Designing a nanobody against a DUF3303 protein

The target is a DUF3303 domain-containing protein from Actinomycetes, possibly just one domain of it. The site centers on the end of a helix and the loop that follows.

Target sequence: MKSLYMTTYRYREGLREDDLRDLTKRFLEVGTSEGVVSHYERLDGRGGYLITETDADSAKTYEVTLRYAPWMDFETVPITTLEDAFPVIQRVYG

Starting nanobody, the first running best: DVQLQASGGGSVQAGGSLRLSCVASQNISSLNPMGWYRQVPGSQRERVALILNSYTEYAGSVEGRFTISRDNAKNSIYLQMNNLKPEDSAVYYCRASRGGSYWGQGTQVTVSS

Predicted starting complex, target first:
């Protein structure tokens, strides 16, 4: 059963133009982890967001995290849709 | 693990056309970027075309002559090669990224004068 996650990434302070050029090369080589369904960059240039639907292989996810860690920090939270959440909210609080 | 199968190579006279196909074993909606590379013996592989969803990019030597496209329903990308020149002769490889690189086996394109 696949689960849905939102990952926020934030570029590290002090990245220079050459670092960002290297990041672009890394992205061409590595891409993203399995299951990405949406990918957004922040217009302020400070990071972006991924929505991922996967059955979570933590080793594969960690490998991708490490391949990007020199450029950015990651925060991942499990999420669900309002459609799936609302019946449960109603059951608990309704 | 993603398997990529490239096909469509062959021999053609200069000025001719060929269309390469690359079929993935899995849904390509999460394979980004994808692209076509080529290699002449004794040289490194060079990127010919790149596709990231609807965004496309080409090497200067092929721009205006080659078109990369993507059909998610068929799990495929394509390279339409028009006005072929002898210098386009190479082994062509498709490539996809998802947590690393996946490469297809090559398909030979030979363009005669």
């Amino acid at each position: 059963m696949k689960s849905l996650y939102m990952t926020t990434y934030r570029y590290r302070e002090g990245l220079r133009e050459d670092d960002l050029r290297d990041l672009t090369k890394r992205f061409l080589e590595v891409g993203t982890s399995e299951g990405v369904v949406s990918h957004y960059e922040r217009l302020d240039g400070r990071g972006g967001y991924l929505i991922t639907e996967t059955d979570a292989d933590s080793a594969k996810t960690y490998e991708v995290t490490l391949r990007y860690a020199p450029w950015m920090d990651f925060e991942t939270v499990p999420i669900t849709t309002l459609e799936d959440a609302f019946p449960v909210i109603q059951r608990v609080y309704g | 693990d993603v398997q990529l199968q490239a096909s469509g190579g062959g021999s053609v006279q200069a000025g001719g056309s060929l269309r390469l196909s690359c079929v993935a074993s899995q849904n390509i909606s999460s394979l980004n970027p994808m692209g076509w590379y080529r290699q002449v013996p004794g040289s490194q592989r060079e990127r010919v075309a790149l596709i990231l969803n609807s965004y496309t990019e080409y090497a200067g030597s092929v721009e205006g002559r080659f078109t990369i496209s993507r059909d998610n329903a068929k799990n495929s990308i394509y390279l339409q090669m028009n006005n072929l020149k002898p210098e386009d002769s190479a082994v062509y490889y498709c490539r996809a990224s998802r947590g690393g690189s996946y490469w297809g086996q090559g398909t030979q394109v030979t363009v005669s004068s």

Residues are numbered sequentially along each chain, not by an antibody scheme. All structures and binding outcomes here are computed predictions, and none is measured. Every mutation is in the nanobody, and each mutant is built on the running best and compared with it.

1. Ser97, in CDR3, hydrogen-bonds to the backbone of target Leu28. What does S97D do? Prediction: The mutant binds far worse. It has no reliable placement on the target, perhaps because a carboxylate is repelled by the carbonyl oxygens at a helix end.

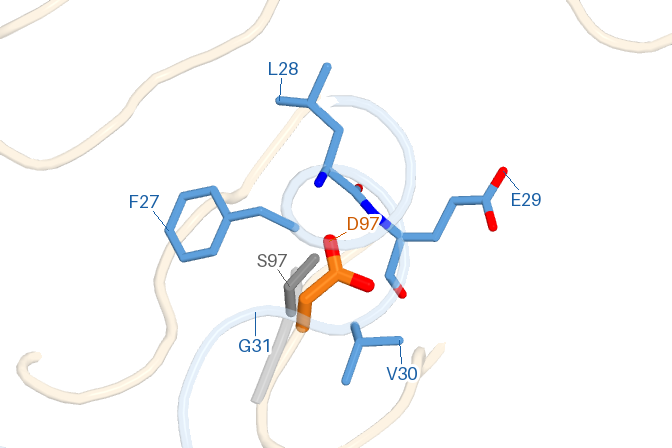
S97D near target Phe27 to Gly31, with the old side chain gray, the new one orange and target residues blue. These views use one predicted model apiece and draw its polar contacts as dashes; the text counts only contacts that most of the models share.

2. In CDR1, Ser30 grazes target Gly35 and Val36, and Pro33 rests on target Phe27 and Leu28. In CDR3, Arg95 hydrogen-bonds to the backbone of target Leu28 and Glu29. How do S30N, P33D and R95T fare together? Prediction: They are computed to be highly unfavorable. The binding geometry becomes uncertain. Placing a charge against hydrophobic residues at position 33 is one possible cause.

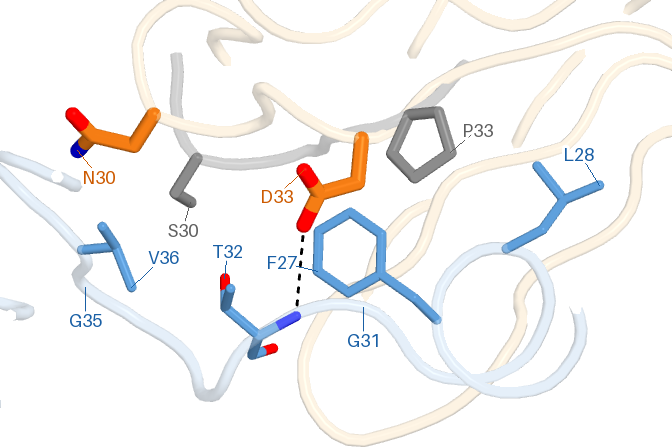
P33D and S30N with target Phe27, Leu28, Gly35 and Val36.

3. Leu52, in CDR2, lies against target Phe27. What if L52T joins S30D and R95F, which replace the light touch and backbone bonds just described? Prediction: This is a poorer predicted binder. No dependable pose emerges, and the three mutations cannot be judged separately.

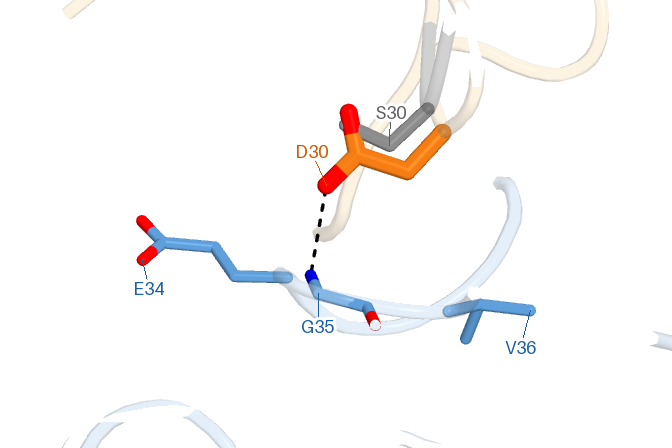
S30D beside target Glu34, Gly35 and Val36.

4. Arg98, in CDR3, leans on target Glu34. How does R98K, which keeps the positive charge, compare? Prediction: It binds worse. Lysine keeps the contact and adds a salt bridge to Glu34, so the contacts do not explain the decline.

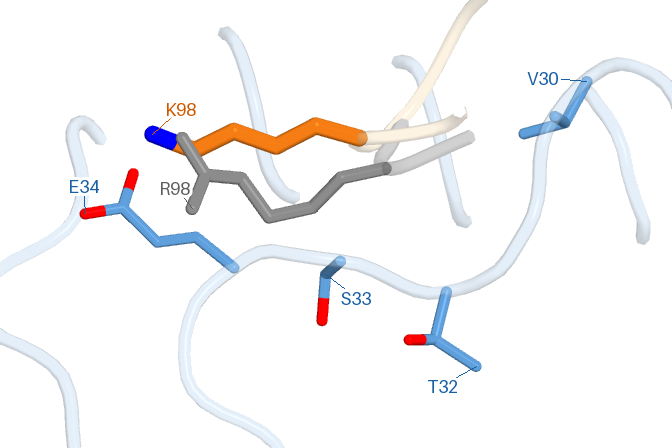
R98K with target Val30 and Thr32 to Glu34.

5. What happens when S97F trades the serine's bond to target Leu28 for an aromatic ring? Prediction: The mutation is damaging. The nanobody finds no convincing position, suggesting little room for a ring here.

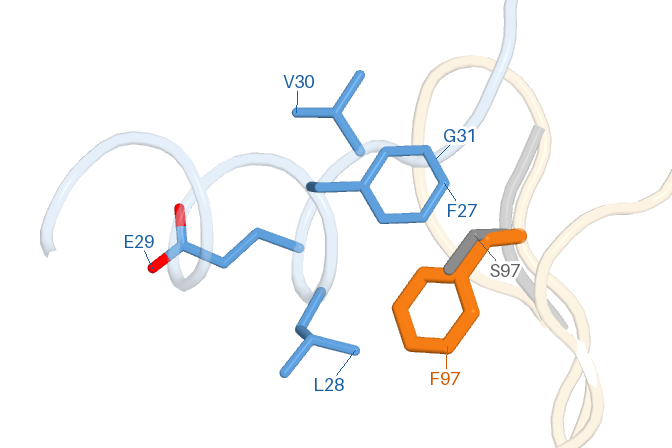
S97F next to target Phe27 to Gly31.

6. Leu52 touches target Phe27, Ser97 bonds to target Leu28, and Glu57 in CDR2 has no lasting contact. What comes of L52F, E57D and S97N? Prediction: The mutant is a much poorer predicted binder. Its placement is unresolved. Asparagine may crowd position 97, though the other mutations could contribute.

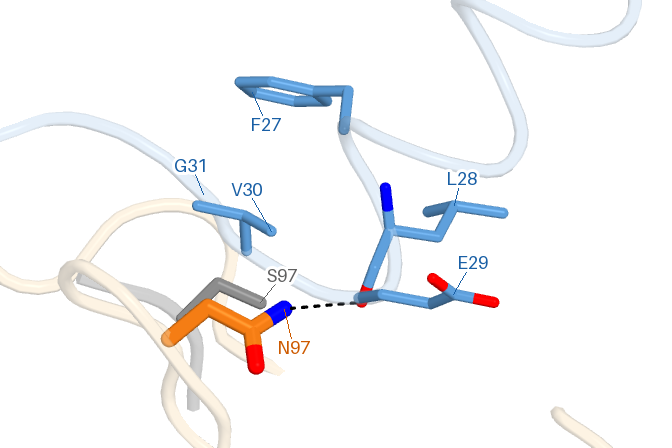
S97N alongside target Phe27 to Gly31.

7. Ser30 only brushes target Gly35 and Val36. Does S30T make a difference? Prediction: It is tolerated, with about the same result, and is not kept. Threonine makes no persistent contact, so this side chain probably contributes little.

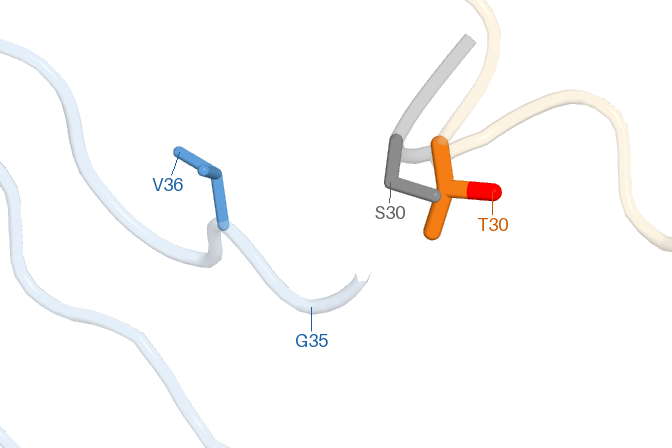
S30T near target Gly35 and Val36.

8. Leu50, in CDR2, sits against target Leu28. What if L50A accompanies S30G and R95P, at the lightly touching serine and the backbone-bonding arginine? Prediction: The combination is computed to be unfavorable. Ala50 still reaches Leu28, but Gly30 and Pro95 make no stable contact, and the nanobody shifts. Its Leu31 meets target Val36 and Val37, while its Asp1 nears the like-charged target Glu34. Ser97, Gly99 and Gly100 each lose a bond to the target backbone, which may explain the setback.

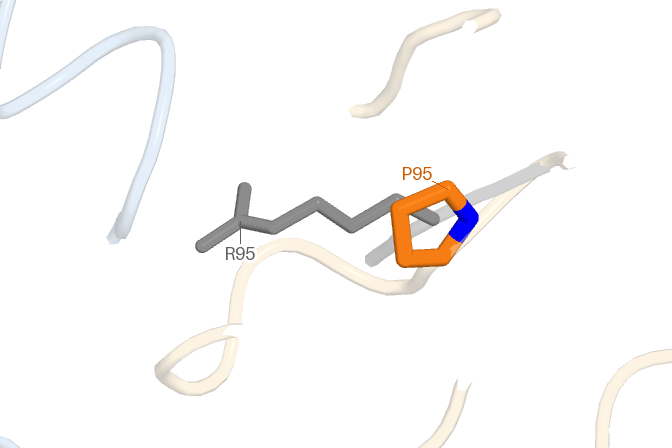
R95P with the old binder laid onto the new pose and no target residue close enough to draw.

9. Gly99, in CDR3, pairs its backbone with that of target Val30 and Thr32. What follows from G99A with P33F and S97Y, whose original residues both contact target Leu28? Prediction: The mutant binds worse. No clear arrangement is found. Tyrosine may overfill position 97, but its effect is not isolated.

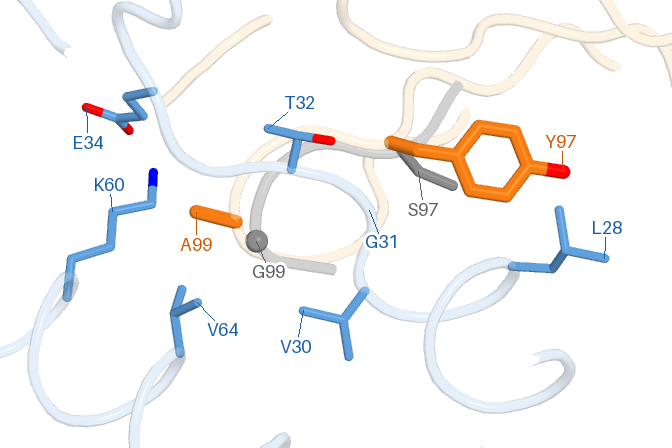
G99A and S97Y with target Leu28, Val30, Thr32 and Glu34.

10. What does G99F alone do at the glycine bonded to target Val30 and Thr32? Prediction: It is severely damaging. The complex cannot be placed with confidence. A rigid, nonpolar ring may be a poor match for the charged target residues nearby.

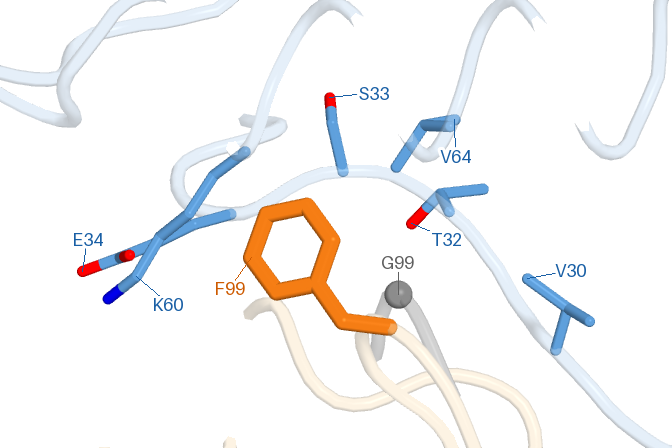
G99F among target Val30, Thr32, Glu34, Lys60 and Val64.

11. Next in CDR3, Gly100 forms a backbone hydrogen bond with target Val30. How does G100F fare? Prediction: It binds about as well, and the running best stands. Phe100 only skims target Glu29 and Val30. Its backbone bond and those from Arg95 disappear, suggesting that they are dispensable.

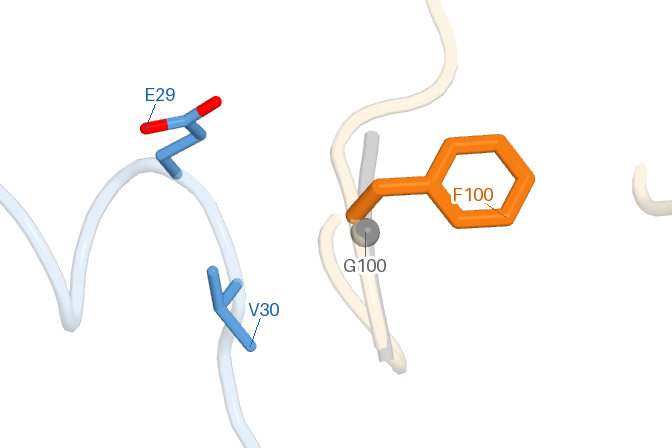
G100F beside target Glu29 and Val30.

12. What is the effect of S97W, which puts the largest side chain in place of the serine bonded to target Leu28? Prediction: The mutant binds much worse. It has no well-defined pose, consistent with tight space at position 97.

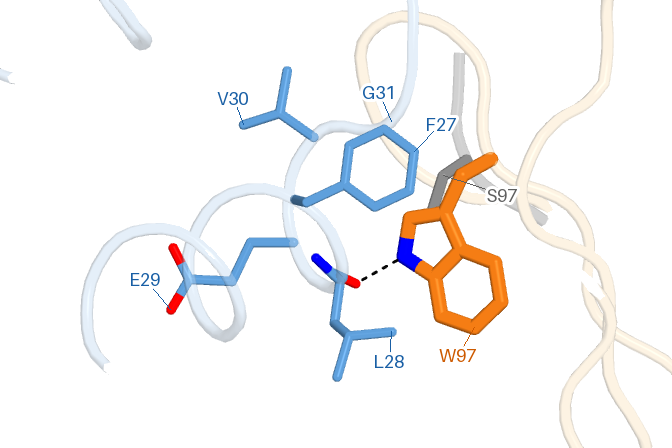
S97W by target Phe27 to Gly31.

13. Leu31, in CDR1, makes no consistent contact with the target. Does shortening it with L31V matter? Prediction: The mutation is advantageous, and this mutant becomes the running best. Val31 nestles against target Val36, Ser38 and His39. Nanobody Asn32 gains hydrogen bonds to target Thr32, including its backbone, while Arg95 loses its backbone bonds. The compact valine probably lets CDR1 settle closer to the target's strand.

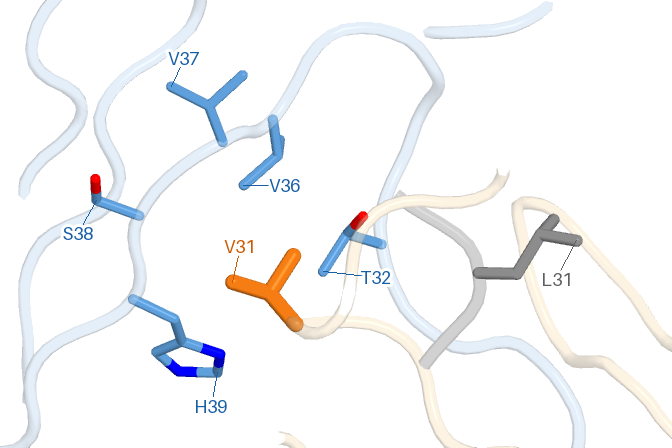
L31V with target Thr32 and Val36 to His39, the old binder laid onto the new pose.

14. Arg95 now just grazes target Leu28 and Glu29, Ser97 bonds to the backbone of both, and Arg98 leans on target Glu34. What do R95H, S97A and R98Q do? Prediction: The mutant is a better predicted binder, and all three are carried forward. His95 stays in light contact, and Ala97 fits against target Glu29 and Val30. Gln98 keeps the Glu34 contact and adds a backbone bond with Val30, while nanobody Asn32 reaches target Gly31. The loop may fit more snugly, although no single mutation can take the credit.

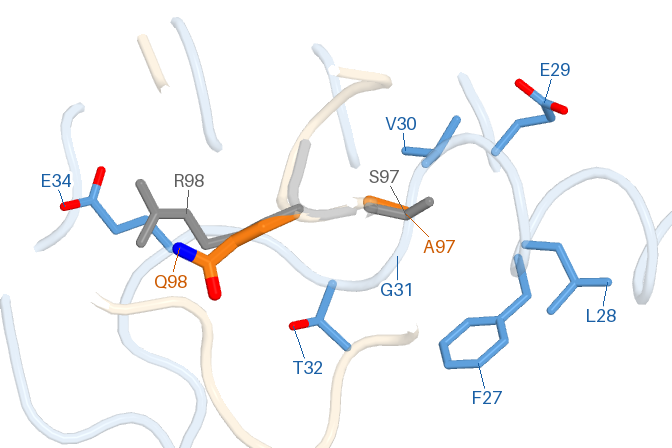
S97A and R98Q with target Leu28, Glu29, Val30 and Glu34.

15. Leu52 contacts target Phe27, Asn53 in CDR2 has no regular partner, and His95 brushes target Leu28 and Glu29. How about L52F, N53A and H95R? Prediction: This mutant binds worse. Phe52 keeps the Phe27 contact, Ala53 stays unengaged, and Arg95 regains its backbone bonds. However, Val31 loses target Ser38 and Ala97 loses target Glu29, so that packing may matter more than the restored bonds.

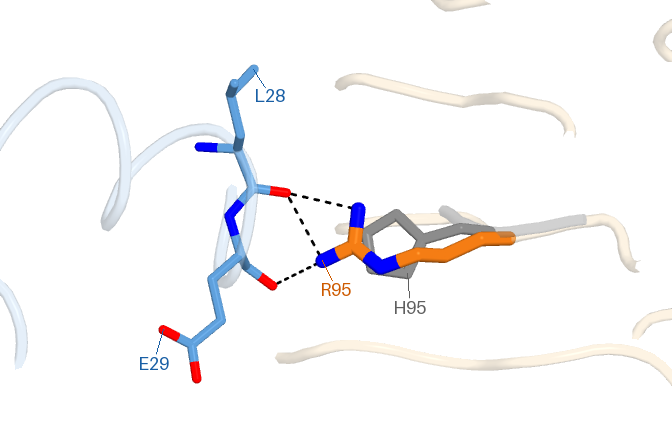
H95R near target Leu28 and Glu29.

16. Ser30 now has no lasting contact, Leu52 lies on target Phe27, and Gly99 bonds to the backbone of target Val30 and Thr32. What results from S30I, L52I and G99R? Prediction: The set is computed to be favorable and gives a new running best. Ile30 stays unengaged, and Ile52 only skims target Phe27 and Leu28. Arg99 keeps the backbone bonds, lies against target Glu34, Lys60 and Val64, and forms salt bridges with Glu34 and Glu63. These gains may outweigh its closeness to the positive Lys60 and the loss of nanobody Asp1's salt bridge to that lysine, but G99R is not tested alone.

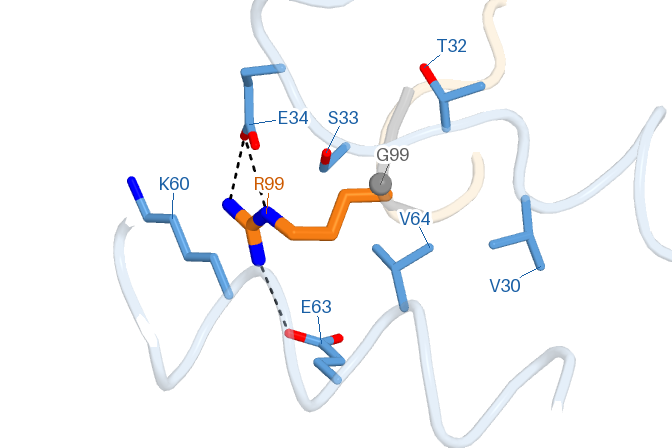
G99R among target Val30, Thr32, Glu34, Lys60, Glu63 and Val64.

The best design overall is mutant 16, carrying S30I, L31V, L52I, R95H, S97A, R98Q and G99R. It is predicted to bind far better than the start, with a confidently modelled interface.

Final sequence: DVQLQASGGGSVQAGGSLRLSCVASQNISIVNPMGWYRQVPGSQRERVALIINSYTEYAGSVEGRFTISRDNAKNSIYLQMNNLKPEDSAVYYCHAAQRGSYWGQGTQVTVSS

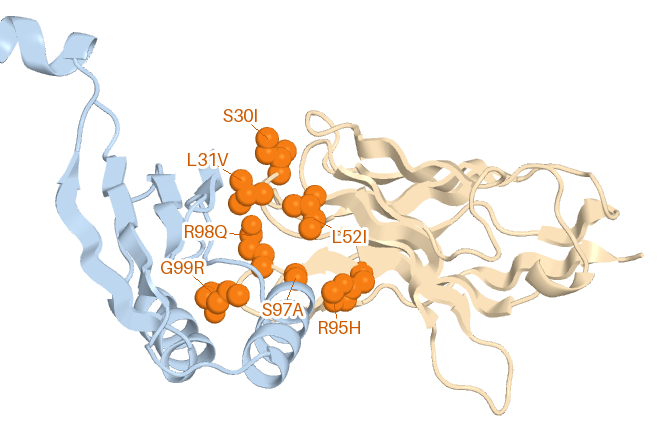
The whole final complex, with the target pale blue, the binder pale orange and side chains that differ from the start as orange spheres.

What does this target want from a binder? The predictions favor a CDR3 whose residues 98 to 101 hydrogen-bond along the backbone of target Glu29, Val30 and Thr32. Position 97 suits a small side chain, alanine or serine. Glutamine serves at 98, and at 99 a long, flexible arginine can reach the acidic target residues Glu34 and Glu63, though both choices appear only in combinations.

In CDR1, the clearest single predicted gain is a compact valine at 31, against target Val36, Ser38 and His39, with Asn32 bonding to target Thr32. Nanobody Pro33 and Leu50 provide nonpolar cover for target Phe27 and Leu28. Position 30 appears permissive, and arginine is not required at 95.

The predictions argue against aspartate or aromatic rings at 97, lysine at 98 and phenylalanine at 99. They also show that an added salt bridge or hydrogen bond need not improve predicted binding.